An antibody Fv designed against the addiction module toxin RelE

The starting design was an antibody Fv modelled against the addiction module toxin RelE from Bacteroidota, with loops from both variable domains resting on a surface made mostly of strands and loops. All structures and binding outcomes described here were computed, and none was measured.

Target sequence: MSYKIETIPVFDKQVKKLSKKHTSFKDDLTELALSLNEVPTQGIPLGNDCYKIRMAITSKGKGKSKGARLITHIYFSGEIIYMLYVFDKSEIENISPKKIKELLSYISR

Starting design: VH: EVQLVESGGGLVQPGGSLRLSCAASGFTFGDYYMVWVRQAPGKGLEWVAFILDDEGSTYYADTMKGRFTISRDNSKNTLYLQMNSLRAEDTAVYYCTRLNDDTIILDVWGQGTLVTVSS VL: DIQMTQSPSSLSASVGDRVTITCSASSSIYQVYWYQQKPGKSPKPWIYRISNLESGVPSRFSGSGSGTDFTLTISSLQPEDFATYYCQHLTKYKVTFGQGTKVEIK

Binder residues carry the prefix H: or L: for the heavy or light chain, and target residues have no prefix. Numbering is sequential along each chain and follows no antibody scheme.

The heavy chain faced a basic patch, where H:Asp53, H:Asp54, H:Asp101 and H:Asp102 formed salt bridges among target Arg54, Lys64, Arg69 and Lys89. Beside it, H:Tyr33, H:Ile104 and L:Tyr93 gathered around Ile44. The light chain also made a backbone hydrogen bond to Pro45 and reached Val39, Thr41 and Phe76. Each design was made from the best one so far, called the parent.

The first design carried H:Tyr33Trp, replacing a CDR-H1 tyrosine that lay against Ile44 and Arg54. Predicted binding was far weaker, and the parent was kept. The variant could not be placed reliably on the target, so its contacts were unknown. The larger indole may not have fitted the space occupied by the phenol ring.

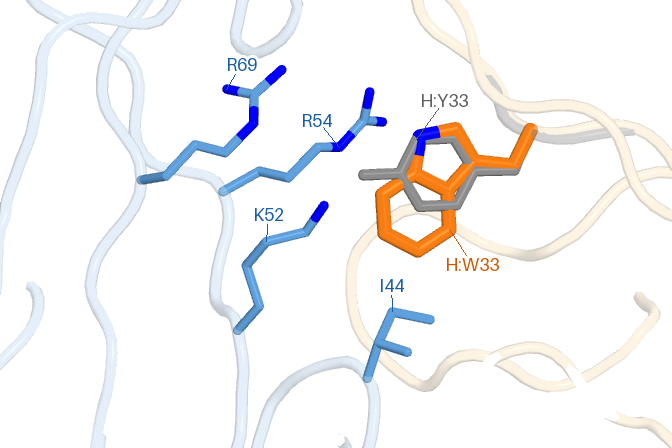
H:Tyr33Trp is overlaid on the parent's pose, with the old side chain in gray, the new one in orange and target Ile44, Lys52, Arg54 and Arg69 in blue. In every panel, a dashed line is a polar contact in that particular model; the text follows the consensus of the predictions, so the two can differ.

The second design combined H:Tyr33Gln + H:Asp53Leu. It changed the same tyrosine and a CDR-H2 aspartate that touched Ser65 and formed salt bridges with Arg54, Arg69 and Lys89. The pair was strongly disfavored by the calculation and was dropped. No dependable complex emerged. Losing the ring beside Ile44 and putting a hydrocarbon among positive charges could each have been costly, but their effects could not be separated.

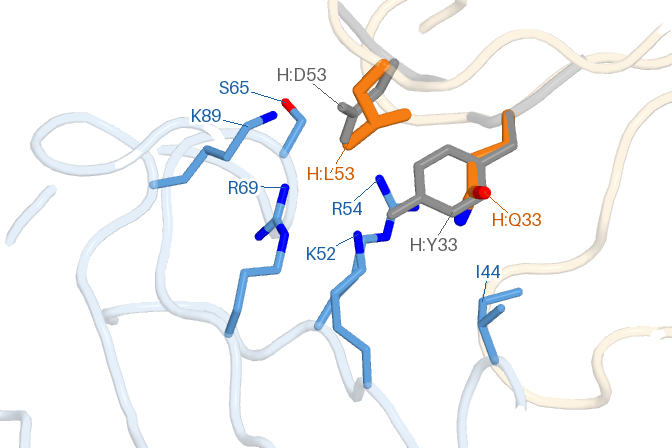
H:Tyr33Gln + H:Asp53Leu is overlaid on the parent's pose near target Ile44, Arg54, Ser65, Arg69 and Lys89.

In H:Leu52Arg + L:Thr91Phe, both original residues made only glancing contact, the leucine with Lys52 and Asn94 and the threonine with Pro45 and Gly47. This design was far inferior by the score, leaving the parent in place. Its position on the target was uncertain. Arginine may have been repelled by target Lys52, or phenylalanine may have crowded the backbone around Pro45.

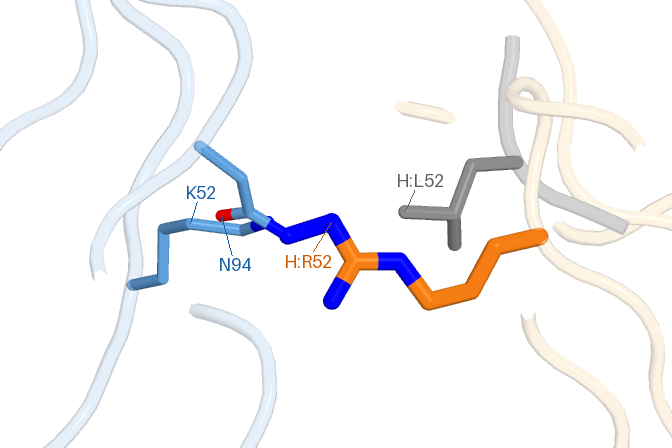
H:Leu52Arg is shown with target Lys52 and Asn94.

The edit H:Ile104Met altered a CDR-H3 residue that rested on Gly43 and Ile44. Predicted binding became much weaker, and the isoleucine stayed. The model gave no trustworthy arrangement for the variant. Both side chains are hydrophobic, so the result suggested a need for shape, with compact, branched isoleucine suiting this surface better than long, flexible methionine.

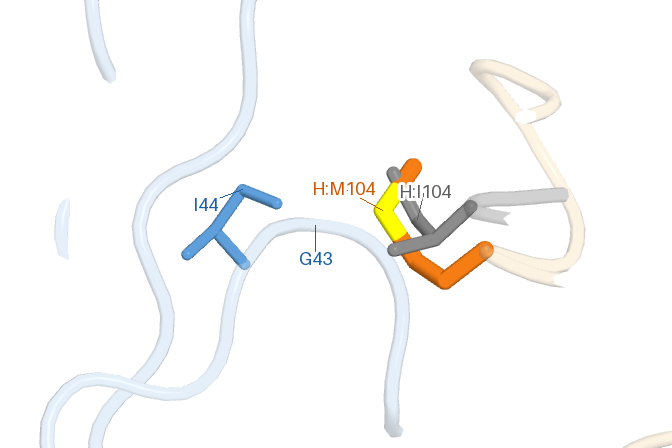
H:Ile104Met is shown beside target Gly43 and Ile44.

Next came H:Leu52Arg + H:Asp101Asn, changing the leucine that grazed Lys52 and Asn94 and a CDR-H3 aspartate that formed a salt bridge with Arg54. The design was disfavored by the calculation and was not carried forward. Its contacts could not be assigned. Asparagine removed a negative charge, but the arginine near target Lys52 might equally have been responsible, so the result did not establish that this salt bridge was needed.

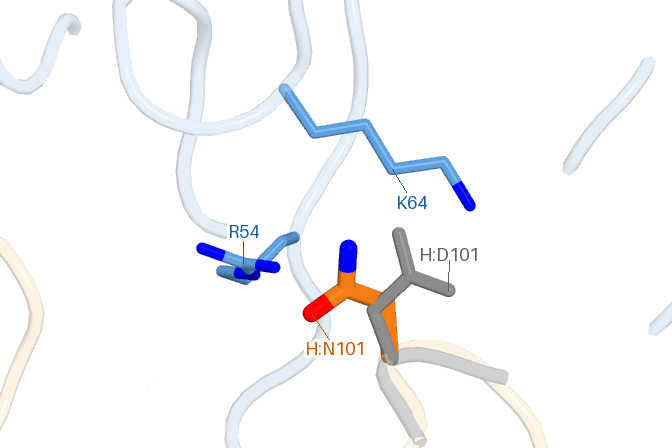
H:Asp101Asn is overlaid on the parent's pose with target Arg54 and Lys64.

The sixth design was H:Asp31Thr + L:Arg49Trp. The CDR-H1 aspartate had made a backbone hydrogen bond to Arg54 and a hydrogen bond to Ser65, while the CDR-L2 arginine leaned on Val39. By the score, this design was greatly inferior, and neither edit was kept. No reliable binding geometry was found. Less negative charge near the basic patch and excess bulk against Val39 were both plausible causes.

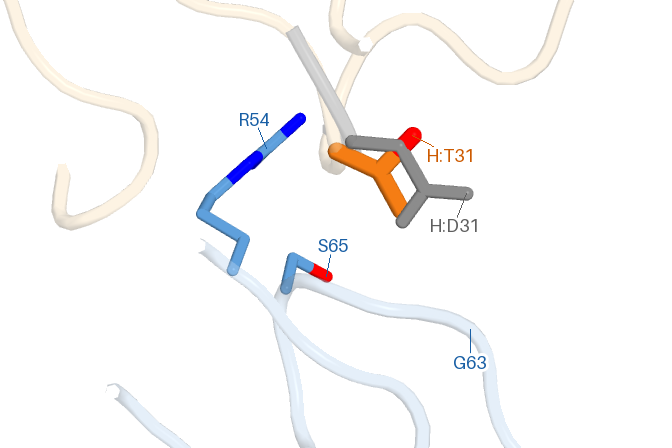
H:Asp31Thr is overlaid on the parent's pose near target Arg54, Gly63 and Ser65.

The design H:Tyr33Phe + L:Tyr30Ser replaced the tyrosine against Ile44 and Arg54 together with a CDR-L1 tyrosine against Phe76. It gave far weaker predicted binding, so the parent again stood. The complex was too uncertain to inspect. One edit removed only a hydroxyl and the other removed the ring that met Phe76, and either loss could have mattered.

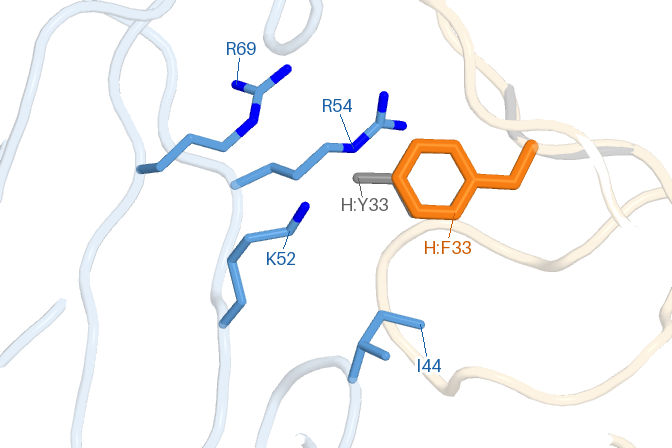
H:Tyr33Phe is overlaid on the parent's pose among target Ile44, Lys52, Arg54 and Arg69.

With L:Leu90Tyr, an aromatic ring replaced a CDR-L3 leucine that only brushed Ile44 and Pro45. The calculation strongly disfavored it, and the leucine was retained. The variant had no well-defined placement. Light contact need not mean spare room, and a rigid ring with a polar tip may have fitted poorly beside these nonpolar residues.

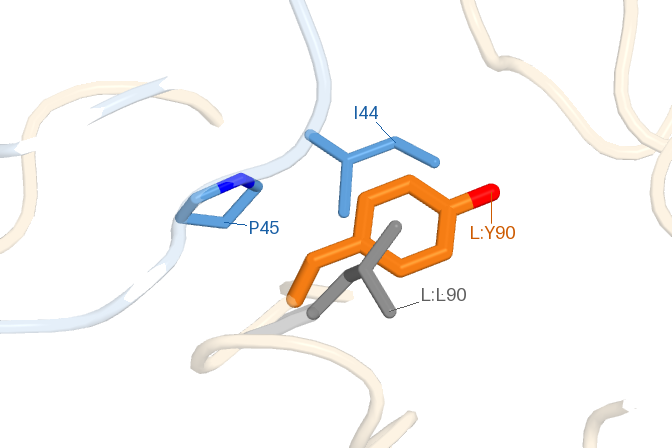
L:Leu90Tyr is shown with target Ile44 and Pro45.

The ninth design, H:Asp102Leu, changed the CDR-H3 aspartate that paired with Lys64. Predicted binding was much weaker than for the parent, and the edit was discarded. Although no credible complex was available, leucine cannot form a salt bridge, and it probably left the lysine without a nearby countercharge.

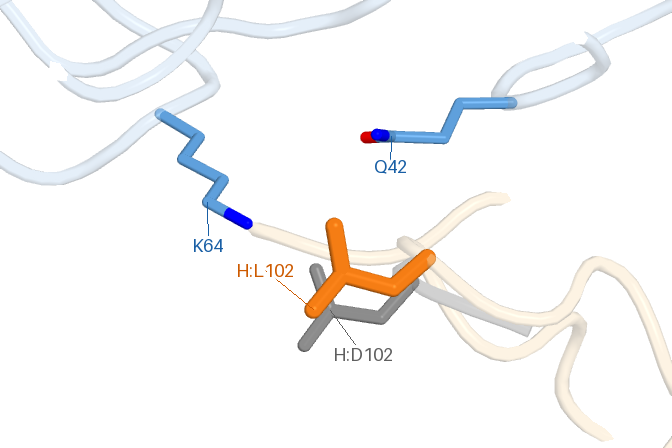
H:Asp102Leu is overlaid on the parent's pose beside target Gln42 and Lys64.

The edit L:Tyr30Arg replaced the CDR-L1 tyrosine that lay against Phe76. Predicted binding was stronger, and this design became the parent. The arginine kept the contact with Phe76 and added a salt bridge to Asp49. Its advantage probably came from doing both jobs, since a long side chain can lie along an aromatic ring while its charged end reaches a carboxylate.

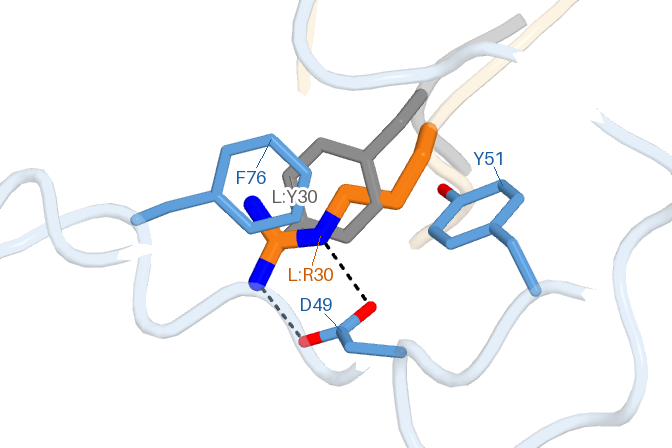
L:Tyr30Arg is shown with target Asp49, Tyr51 and Phe76.

On this parent, H:Tyr33Phe was made alone. The tyrosine now rested on Ile44 and formed a hydrogen bond with Lys52. The design proved far inferior by the score and was set aside. It could not be positioned with confidence. Because only the hydroxyl had been removed, the lost bond to Lys52 was a likely cause. Together with the tryptophan and glutamine designs, this suggested that the site needed both the size and the polar tip of tyrosine.

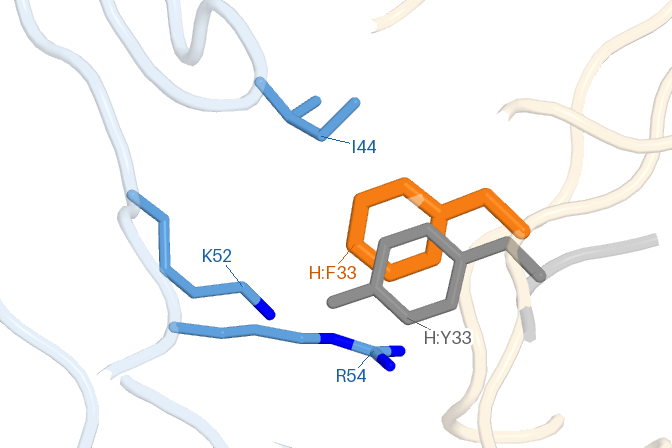
H:Tyr33Phe is shown with target Ile44, Lys52 and Arg54.

The edit L:Lys92Glu reversed the charge of a CDR-L3 residue that touched Leu46 and Gly47 and shared a backbone-to-backbone hydrogen bond with Pro45. It was favored by the calculation and joined L:Tyr30Arg in the parent. Glutamate made the same contacts, while elsewhere H:Asp53 lost its salt bridge to Arg54. The contacts therefore did not explain the gain, although a more negative binder may have better complemented this lysine-rich target.

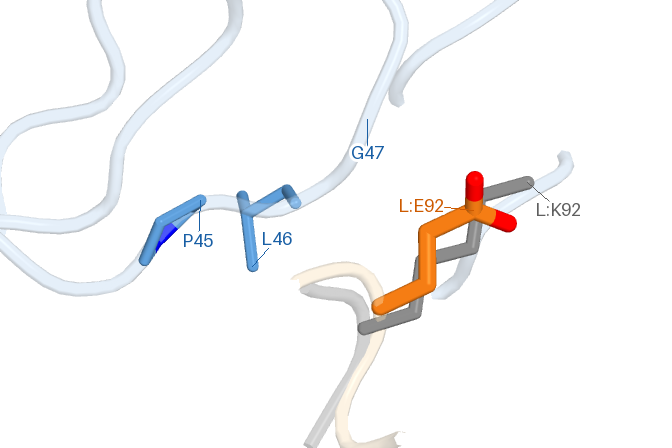
L:Lys92Glu is shown along target Pro45, Leu46 and Gly47.

The thirteenth design carried L:Leu90His, at a leucine that by now sat against Ile44. Its predicted binding was weaker, and the parent was unchanged. Histidine contacted Pro45 instead, as did L:Thr91, and the salt bridge from H:Asp53 to Arg54 returned. These gains apparently did not make up for the lost hydrophobic contact with Ile44. As with tyrosine, a polar ring seemed less suitable here than an aliphatic side chain.

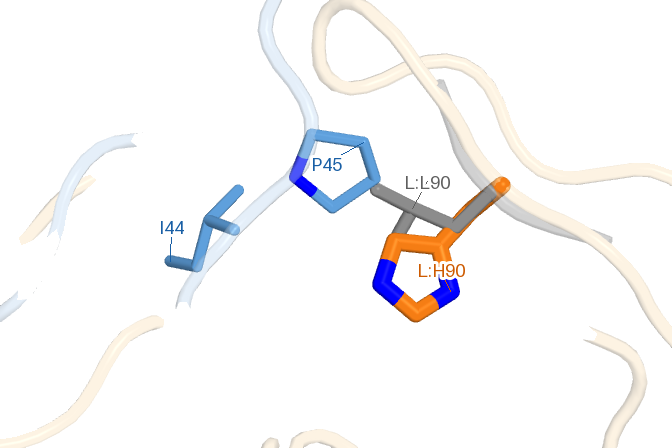
L:Leu90His is shown beside target Ile44 and Pro45.

The design L:Arg30His + L:Glu92Ile changed the arginine that met Asp49 and Phe76 and the glutamate that ran along Pro45, Leu46 and Gly47. It was heavily disfavored by the calculation, so arginine and glutamate remained. Histidine still touched Phe76 but made a hydrogen bond to Asp49 in place of the salt bridge. Isoleucine kept the backbone bond to Pro45 and lay against Ile44 and Leu46. In the heavy chain, H:Tyr33 lost its hydrogen bond to Lys52 and met Arg54, while H:Asp53 and H:Asp54 gained salt bridges to Arg54 and Lys89, respectively. The losses at Asp49 and Lys52 may have outweighed these additions, though neither edit could be blamed alone.

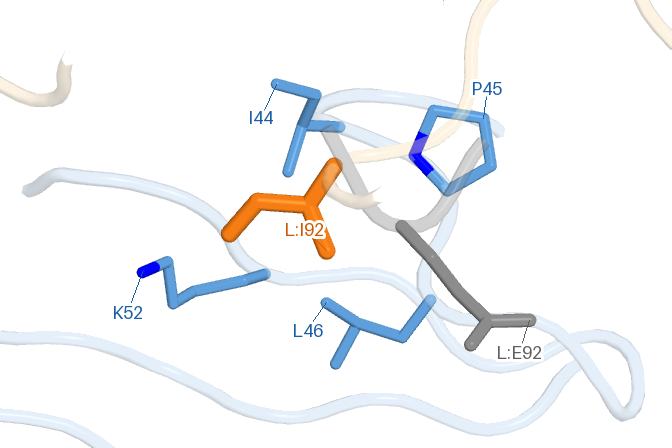
L:Glu92Ile is shown near target Ile44, Pro45, Leu46 and Lys52, with the parent overlaid on the variant's pose.

In H:Glu55Ser + H:Asp101Tyr, the original CDR-H2 glutamate had no persistent target contact, whereas the aspartate lay against Arg54 and formed a salt bridge with it. The design was superior by the score and became the parent. Serine likewise made no lasting contact. Tyrosine rested against Arg54, and H:Asp53 regained its salt bridge to that arginine. An aromatic ring can interact well with a guanidinium group, so tyrosine may have covered Arg54 while H:Asp53 balanced its charge. Removing the glutamate could also have eased repulsion within the acidic CDR-H2 loop, and neither edit was tested alone.

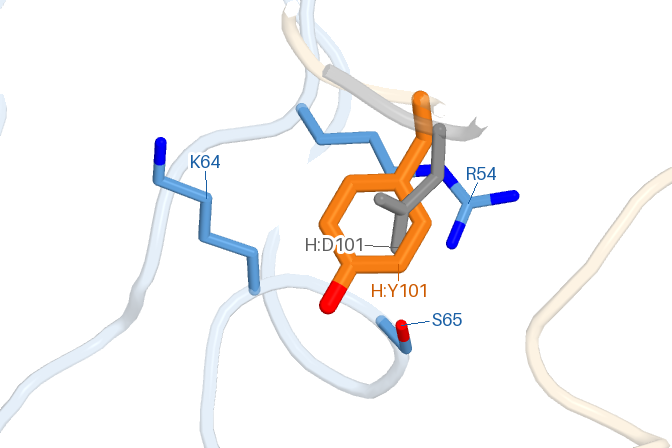
H:Asp101Tyr is shown with target Arg54, Lys64 and Ser65.

The best design overall was therefore H:Glu55Ser + H:Asp101Tyr + L:Tyr30Arg + L:Lys92Glu. Its predicted binding was far stronger than that of the starting design, and its interface was modelled with confidence.

Final design: VH: EVQLVESGGGLVQPGGSLRLSCAASGFTFGDYYMVWVRQAPGKGLEWVAFILDDSGSTYYADTMKGRFTISRDNSKNTLYLQMNSLRAEDTAVYYCTRLNYDTIILDVWGQGTLVTVSS VL: DIQMTQSPSSLSASVGDRVTITCSASSSIRQVYWYQQKPGKSPKPWIYRISNLESGVPSRFSGSGSGTDFTLTISSLQPEDFATYYCQHLTEYKVTFGQGTKVEIK

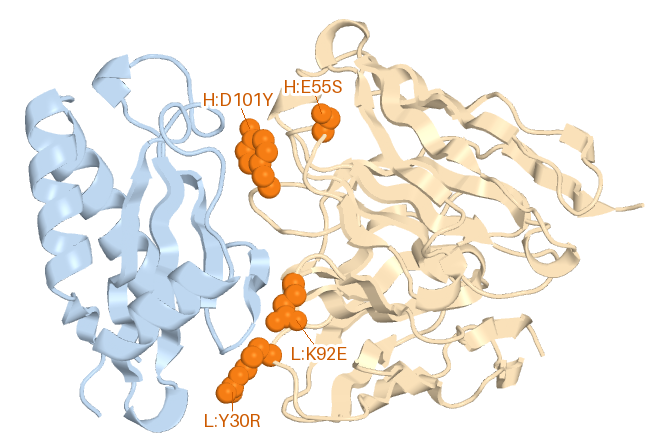
The whole final complex is shown with the target in pale blue, the binder in pale orange and the side chains that differ from the start as orange spheres.

Against this target, the predictions favored a closely fitted cluster around Ile44, with isoleucine at H:104, leucine at L:90 and tyrosines at H:33 and L:93, both hydrogen bonded to Lys52. Position L:92 held Pro45 through its backbone and did best as glutamate. At L:30, arginine was preferred, reaching both Asp49 and Phe76, while L:Gln31 and L:Arg49 met Thr41 and Val39. The roles of L:Tyr93 and L:Gln31 rested on modelled contacts alone, since neither was edited.

Across the basic patch, the predictions favored keeping aspartate at H:102 for Lys64 and, on the weaker evidence of paired edits, at H:53 for Arg54 and Lys89 and at H:31, which formed a salt bridge with Lys66 in the final model. Position H:101 accepted tyrosine against Arg54, so not every salt bridge had to be preserved. The changes to avoid were larger, more flexible or more polar side chains around Ile44, removal of the H:Tyr33 hydroxyl, leucine in place of the charge-paired aspartates and, tentatively, arginine at H:52 beside target Lys52.